# Shaping a minibinder for a probable molybdenum cofactor guanylyltransferase

The target is a probable molybdenum cofactor guanylyltransferase from Gemmatimonadota.

Target sequence: MHCTGVILAGGGATRFGGLPKGLELVGGRRIIDRVADALRDATDELLVVANDARAPDWLPGVRVAGDLRPGEGSLGGLHAALAHARGAVIVVAWDMPFVSTALLRRLRALGESGFDAALPESGSKRGVEPMCAWYAPPCLDAITAALDRGDRRVIAFFDAVRVARLSADAVATFGDPATLFLNVNTARERDAAERCARAQPDDATTERQDDA

Starting binder sequence: MTEAQKELKEVLMEIFGFDEESAEKEVETVVEDFRDGEPFIKKFAEFAKKALKEKGITNPDDLYDAFEKERGDDSDLAPLLEVAYKAYKRKKQ

Computed backbone of the complex, before any changes:
């Protein structure tokens, strides 16, 4: 099955201070570039879902689509991903700098074994990471139905489709789950991400030009 | 404190159960974490006060569930909710 790697690049158009979150640097690389690299190696093409007018400039050559149902939160972004993609999607939020390509490939393989969605278990309040997950085309109608009834919870449609969970133990074989699913939204989280990036050998090879 | 920061303090006391001193410290943490985050603080405080006044929500688990249903887990506001919720969980332990 064709699978589109989708970078979910935000909700509202307004950012509080600084650059949009996915354009922040971690270990000398923009977070969106890290996410794009992870998705590119796990999928057949990339898509950016964003409503910012500047989004076409972020990853030149990558297709950009906006929400078809504005104001519907993360579930609206997932709806746009499935509506604009060819086939299935792997979605990753653009604030997740340490997502693992190997984990994404495993989620895709799990989903393709007979499910409509495949999600990693995590320590989050929901127990899973819906914005780092694989979704098949049947999810689109289920999401639409949830949004039509005013339910914007990202898990609102799970009872209508076949959902697989990748166990916490299996997730841990790809790295520390706290690192894998780290979202960078605060100054302290960015500092933590910088420490993680210095510990990773691959990040040490990225060169930045010094500014005068 | 700005007006939005005072409203956030009230939310932390009324919904998250913080005493005044702990609420003030948590407001300082939010200001440090979210550079130039005044509009973000204001929007979150408005959402939470509306939930309190209109739906009777007086605890963070119900606020979290209302936020997810009404706003989703994407947005400029979810990170502040997460910071406040984690602070609540630490205090409860």
């Amino acid at each position: 099955m064709h699978c589109t790697g989708v970078i979910l690049a935000g909700g509202g158009a307004t950012r509080f201070g600084g650059l949009p979150k996915g354009l922040e640097l971690v270990g000398g690389r923009r977070i969106i570039d890290r996410v794009a690299d992870a998705l590119r190696d796990a999928t057949d093409e990339l898509l950016v879902v964003a409503n910012d007018a500047r989004a076409p400039d972020w990853l030149p050559g990558v297709r950009v689509a906006g929400d078809l149902r504005p104001g519907e939160g993360s579930l609206g972004g997932l709806h746009a991903a499935l509506a604009h993609a060819r086939g299935a999607v792997i979605v990753v939020a653009w604030d997740m700098p340490f997502v693992s390509t190997a984990l994404l490939r495993r989620l895709r393989a799990l989903g393709e074994s007979g499910f409509d969605a495949a999600l990693p278990e995590s320590g989050s309040k929901r127990g899973v990471e819906p914005m780092c997950a694989w979704y098949a085309p049947p999810c689109l109608d289920a999401i639409t139905a949830a949004l039509d009834r005013g339910d914007r919870r990202v898990i609102a449609f799970f009872d209508a489709v076949r959902v697989a969970r990748l166990s916490a133990d299996a997730v841990a074989t790809f790295g520390d789950p706290a690192t894998l699913f780290l979202n960078v939204n605060t100054a302290r989280e960015r500092d933590a991400a910088e420490r993680c990036a210095r510990a990773q050998p691959d990040d040490a090879t990225t060169e930045r030009q010094d500014d005068a | 404190m700005t007006e939005a920061q005072k409203e956030l303090k009230e939310v932390l006391m009324e919904i998250f159960g913080f005493d005044e001193e702990s609420a003030e410290k948590e407001v300082e943490t939010v200001v440090e974490d979210f550079r130039d985050g005044e509009p973000f603080i204001k929007k979150f405080a408005e959402f939470a006060k509306k939930a309190l006044k209109e739906k009777g929500i007086t605890n963070p688990d119900d606020l979290y569930d209302a936020f997810e249903k009404e706003r989703g887990d994407d947005s400029d506001l979810a990170p502040l909710l997460e910071v406040a919720y984690k602070a609540y969980k630490r205090k409860k332990q």

None of these binders has been made or tested; all structures and binding effects are computed predictions.

## The binder's helices and their neighbouring loops

If the D33N, E68S, K69Q design were made, would it lose grip on the target?

Prediction: Yes, its grip would loosen greatly compared with the parent sequence, here the starting binder. Binder D33 and E68 form salt bridges with target R188 and R126, while K69 makes a backbone hydrogen bond with target R152. The mutant cannot be placed reliably, possibly because neutral side chains cannot keep those charge pairs. The mutations are dropped.

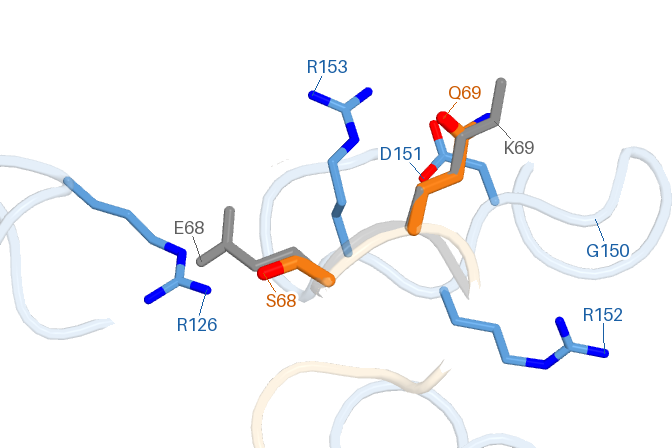
K69Q and E68S near target R126, R152 and R153, with old side chains gray, new ones orange and target residues blue. Only one of the repeated predictions is pictured each time, with dashes for its possible hydrogen bonds; only those that persist from model to model count as bonds in the text.

Would the D33S, R35I, D73Q design bind better or worse than the parent sequence?

Prediction: Far worse, with no dependable bound structure. Serine lacks the charge that pairs binder D33 with target R188, and glutamine may disturb the hydrogen bond from binder D73 to target S74. Binder R35 only grazes target F16, though no mutation can be singled out. The parent sequence stays.

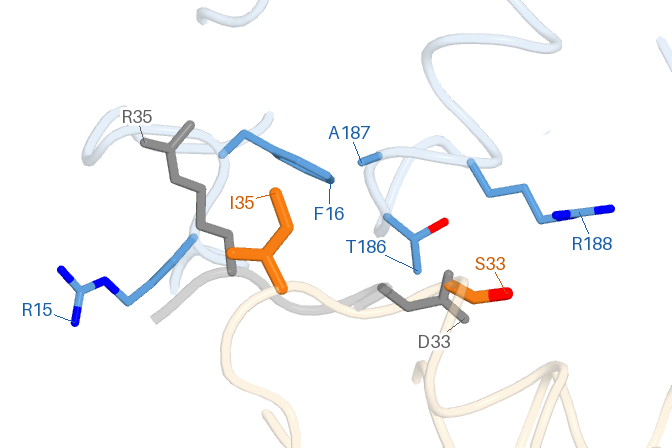
D33S and R35I beside target R15, F16 and T186 to R188.

What verdict would you give F40N, K69D and L81I for binding the target?

Prediction: Unfavourable; expected binding falls steeply. Binder F40 gives up the ring that rests against target F16, and K69D reverses a charge near target R152. Binder L81 has no lasting target contact to lose. The new arrangement is too uncertain to show which change matters, and none is kept.

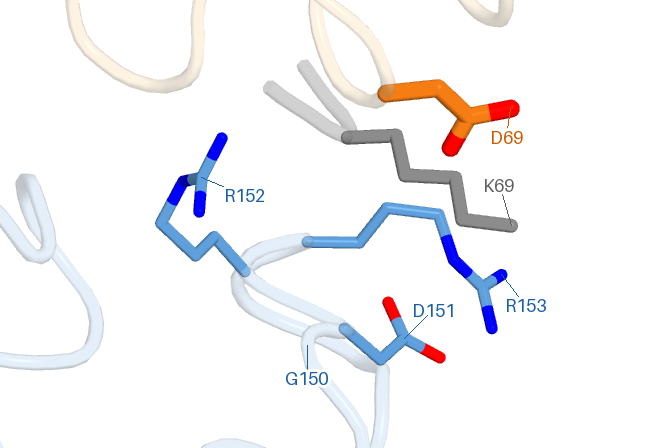
K69D next to target G150 to R153.

How do P39F, G72Q and D73H alter the way the binder recognises the target?

Prediction: Recognition worsens greatly, so the design is set aside. In the parent sequence, P39 lies against target F16, G72 skims target R152 and D73 hydrogen-bonds to target S74. All three replacements are larger and might crowd the interface, but there is no trustworthy pose to confirm this.

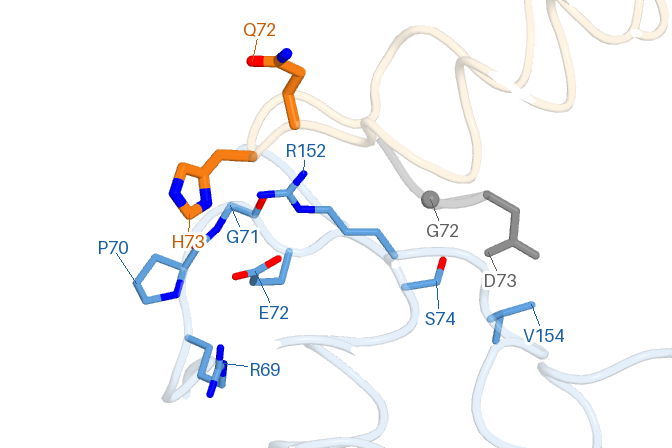
D73H and G72Q, overlaid on the parent sequence's pose, near target S74, R152 and V154.

Is the combination of Y64R and P79Q harmful or helpful?

Prediction: Very harmful, apparently, and it is not retained. Binder Y64 leans on target K125, and binder P79 on target N185. Arginine could repel that lysine, while glutamine trades a compact ring for a flexible polar chain. Both explanations are tentative, since the mutant finds no clear placement.

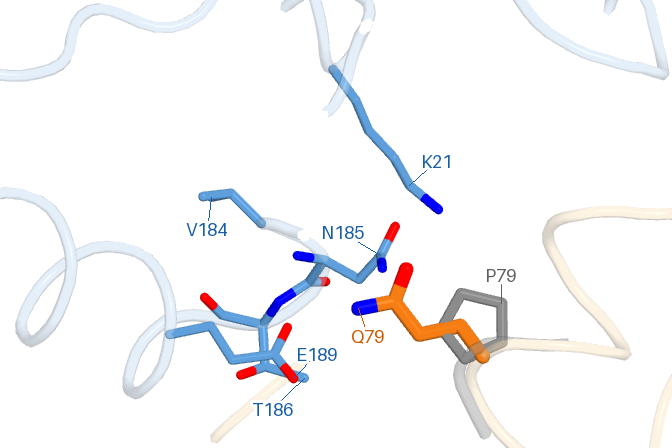
P79Q, overlaid on the parent sequence's pose, near target K21, N185 and T186.

Do Y64W, D74E and D76G do anything to binding at all?

Prediction: Yes, they weaken it, though less severely than the preceding mutations. Tryptophan enlarges the ring that meets target K125. Binder D74 only brushes target S74, as binder D76 does target G12 and R15. These light contacts and an uncertain new pose leave the cause open. The parent sequence is unchanged.

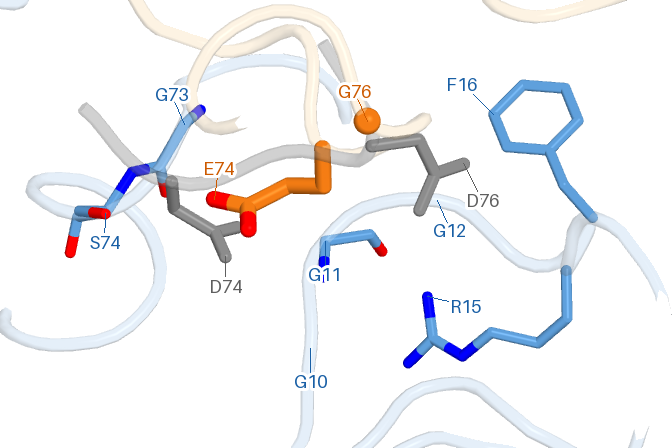
D74E and D76G, overlaid on the parent sequence's pose, near target G12, R15 and S74.

## The target's glycine-rich loop

If the K69R, S75Q design were made, would its hold on the target slacken?

Prediction: No, its grip would tighten. Binder S75 has no steady partner, whereas Q75 lies against target G10 and G11, hydrogen-bonds to K21 and S74, and bonds through its backbone to R15. Binder R69 keeps the backbone bond to target R152 and rests against R153 despite their like charges. Binder F40 and D73 also gain packing against target R15 and S74, respectively.

Glycines leave the target's backbone exposed, and glutamine's length and amide plausibly suit that polar surface, although R69 may share the credit. This design becomes the parent sequence.

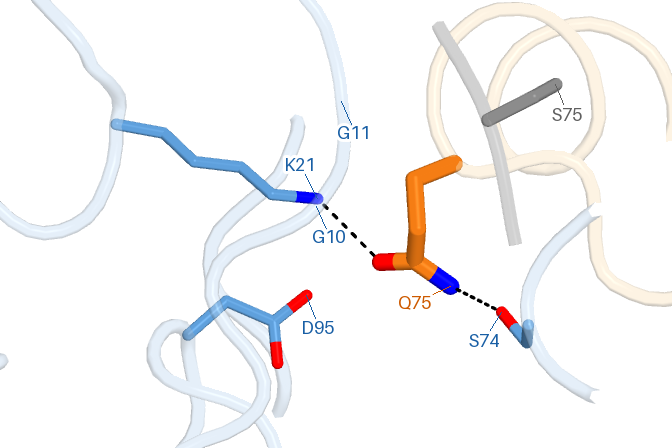
S75Q among target G10, G11, K21, S74 and D95.

Would the R35F, E68K, Y85H design bind better or worse than this parent sequence?

Prediction: Much worse, and it is discarded. E68K puts a positive charge where the binder has a salt bridge with target R126, probably turning attraction into repulsion. The other mutations alter binder Y85, which rests on target K125, and R35, which skims target R15 to G17. No reliable complex emerges.

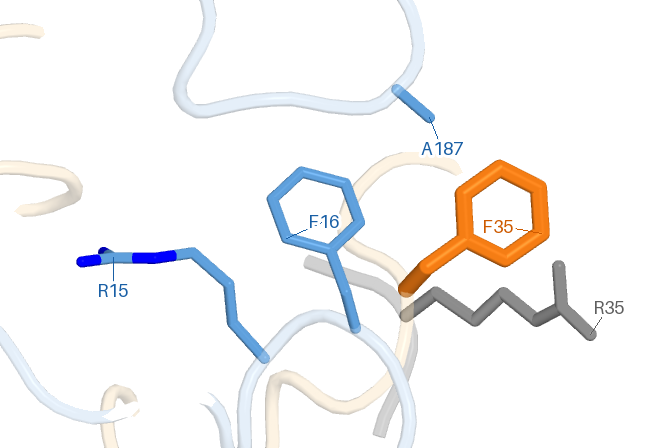
R35F, overlaid on the parent sequence's pose, near target R15, F16 and A187.

What is your verdict on F34G, D36N and Q75P?

Prediction: Unfavourable; computed binding drops sharply, and the pose is unresolved. Glycine removes the binder ring that sits on target T186, and D36N neutralises a residue bonded to the backbone of target G17. Proline has no side-chain amide to replace Q75's bonds to target K21 and S74. None carries forward.

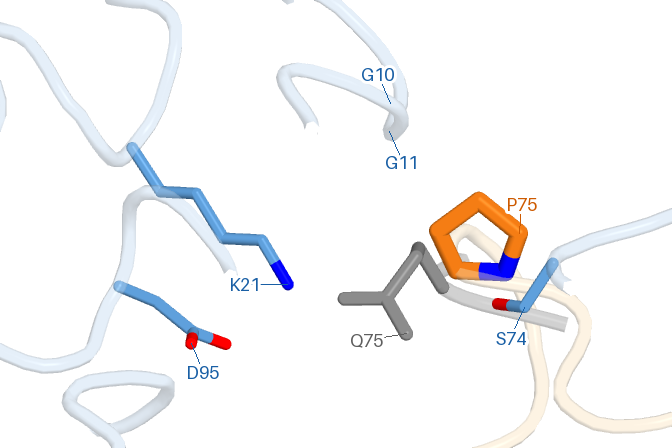
Q75P facing target G10, G11, K21 and S74.

How do G37Y, Q75K and D76Q change recognition of the target?

Prediction: Recognition becomes far poorer, so the parent sequence stands. There, binder D76 forms a salt bridge with target R15 and bonds to the backbone of G12, while binder G37 has no stable contact. Removing that acid and placing lysine near target K21 probably suits this positive patch badly, though the mutant's placement is uncertain.

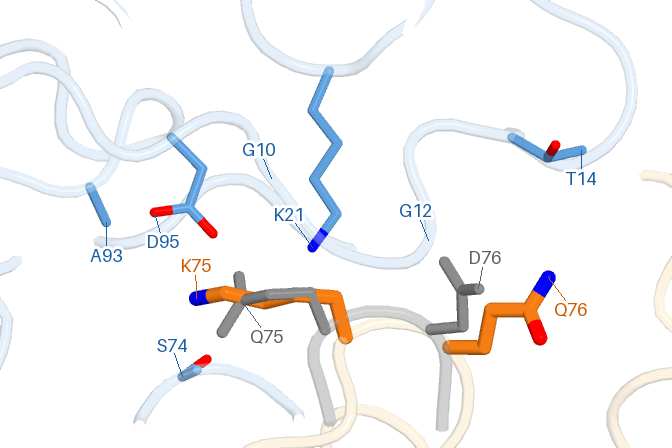
Q75K and D76Q near target G10, G12, T14, K21 and S74.

## The flanks of the interface

Are D33E, R35P and F40Q together harmful or helpful?

Prediction: Helpful, apparently. Binder E33 keeps aspartate's contacts, including the salt bridge with target R188, and adds hydrogen bonds to T186 and the backbone of A187 and R188. Its extra carbon may let the carboxylate reach the start of that target helix, where exposed backbone NH groups generally welcome an acid.

Binder P35, like R35, makes only glancing contact. Q40 loses F40's packing on target R15 and just brushes A13, and binder Q75 loses its backbone bond to R15. The gain belongs to the three mutations jointly, and all enter the parent sequence.

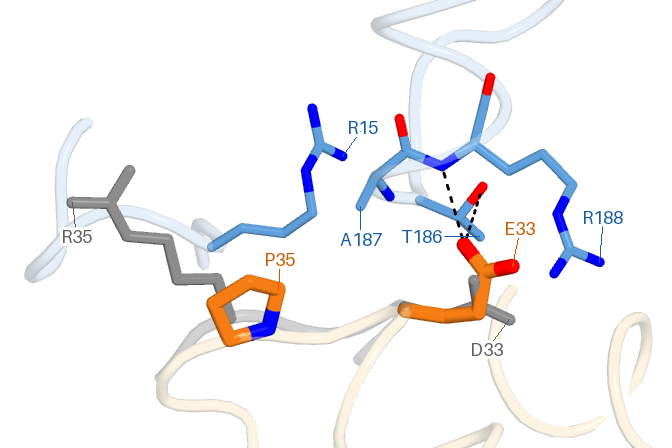
D33E and R35P beside target R15 and T186 to R188.

If the Q40M, P79K design were made, would it lose grip?

Prediction: Yes, its grip would loosen drastically, leaving no credible pose. Binder Q40 hardly meets target A13, but P79 sits against target N185. Lysine may spoil that fit and adds positive charge toward an already basic site; methionine's part is unclear. Both mutations are left behind.

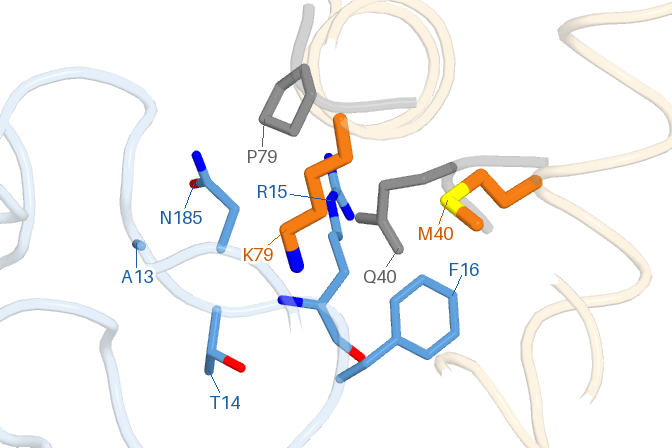
P79K and Q40M with target A13 to F16 and N185.

Would the R71N, V83A design bind more or less well than the parent sequence?

Prediction: Far less well, and it is rejected. Binder N71 grazes target G73 and R152 just as R71 does, and A83 loses a faint contact with target T186. Elsewhere, binder D36 and Q75 lose hydrogen bonds to target G17 and K21. Yet binder Q40 and Q75 gain bonds to the backbone of target A13 and G10, and D73 gains a salt bridge with target R126. This exchange does not readily explain so large a decline.

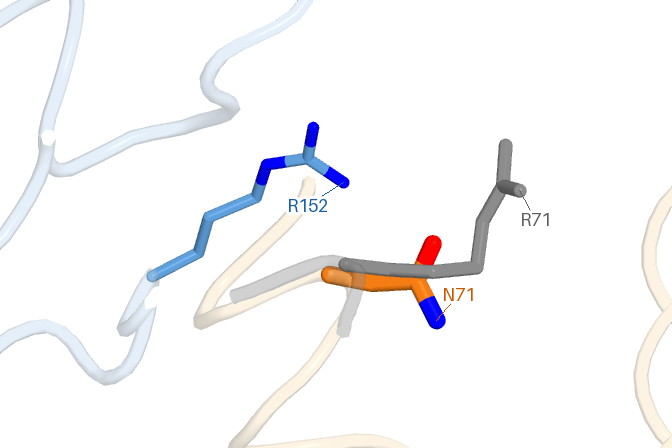
R71N beside target R152.

What verdict do T29N, D36E and K50E deserve?

Prediction: Favourable; modelled binding goes up. Binder D36 bonds to the backbone of target G17, whereas E36 bonds to both G17 and G18 and nestles against R15 and G17. A longer acid again seems to reach more backbone, though its effect is not isolated.

Binder N29 newly brushes target R188, and position 50 remains without a steady contact. Binder Q40 gains a hydrogen bond to target T14, and G72 a backbone bond with target S74. All three mutations join the parent sequence.

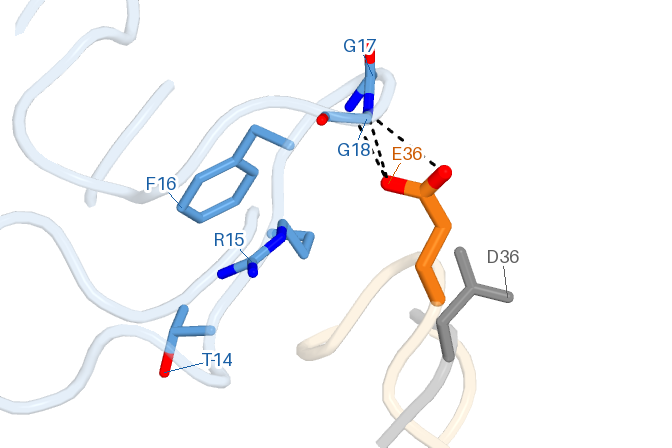
D36E along target T14 to G18.

## Binder helix 2 and the target's T186 to R188 segment

How do E33Q, Y64W and Y85N affect recognition?

Prediction: Recognition deteriorates sharply, and the parent sequence is retained. Glutamine has the length of binder E33 but cannot form its salt bridge with target R188, suggesting that reach alone is insufficient. However, both binder tyrosines near target K125 change too, and no dependable structure separates the effects.

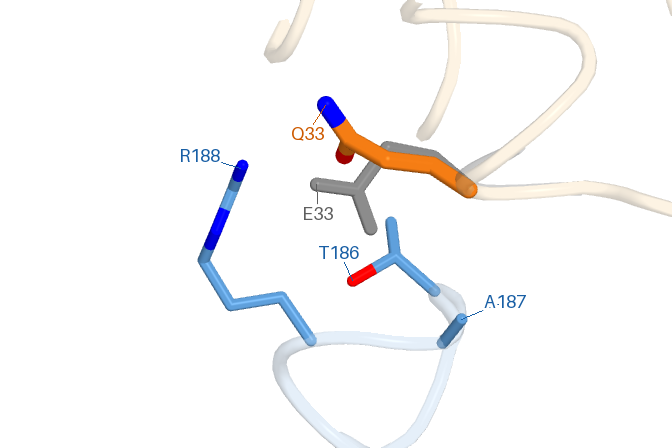
E33Q, overlaid on the parent sequence's pose, at target T186, A187 and R188.

Is pairing E33Y with D76L helpful or harmful?

Prediction: Strongly harmful, it seems, with no settled pose. Tyrosine removes the binder carboxylate that engages target T186 to R188. Leucine's side chain cannot replace the hydrogen bond that binder D76 now makes to the backbone of target A13. Either loss could matter, and neither mutation is adopted.

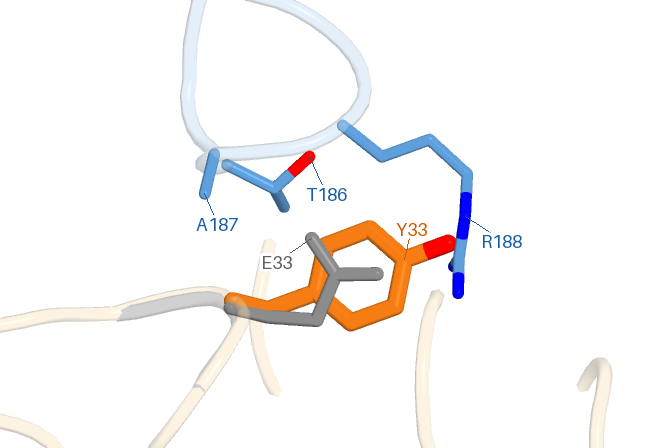
E33Y, overlaid on the parent sequence's pose, beside target T186 to R188.

Do E33K, D76N and P79S make any difference to binding?

Prediction: Yes, they weaken it greatly. Binder K33 would probably repel target R188, N76 removes a charge beside target G11 and A13, and S79 lacks the ring that meets target N185. The mutant's position is too doubtful to apportion blame, and the parent sequence remains.

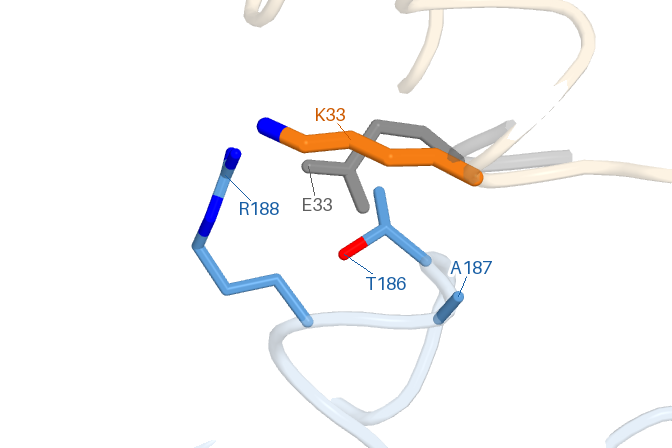
E33K, overlaid on the parent sequence's pose, facing target T186 to R188.

## What this target wants from a binder

The best design combines T29N, D33E, R35P, D36E, F40Q, K50E, K69R and S75Q, and is predicted to bind far better than the starting binder.

Final sequence: MTEAQKELKEVLMEIFGFDEESAEKEVENVVEEFPEGEPQIKKFAEFAKEALKEKGITNPDDLYDAFERERGDDQDLAPLLEVAYKAYKRKKQ

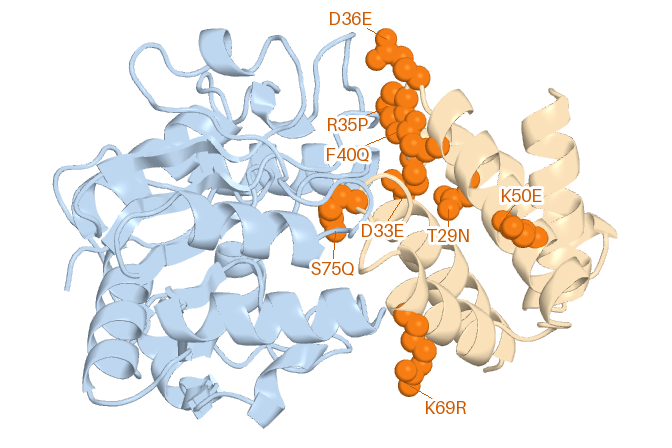
The final complex, with the target pale blue, the binder pale orange and side chains that differ from the start as orange spheres.

The predictions favour polar side chains long enough to reach the target's exposed backbone and basic residues. On the binder, that means glutamate at 33 for target T186 to R188, glutamate at 36 for G17 and G18, and glutamine at 75 for G10 and K21. Binder Q40 adds a bond to target T14, so an aromatic ring appears unnecessary there.

They also favour keeping binder E68 opposite target R126, D76 against G11 and A13, and G72 and D73 bonded through their backbones to S74. Packing comes from binder F34 on target T186, P35 on F16, Y64 on K125, R69 on R153 and P79 on N185.

Predicted binding suffers in designs that remove an acid at binder 33, 36, 68, 73 or 76, replace Y64 or P79, or put lysine at 33, 68, 75 or 79. Even lightly contacting positions such as 71 and 83 call for care. Because every design changes several residues together, each of these preferences is an inference.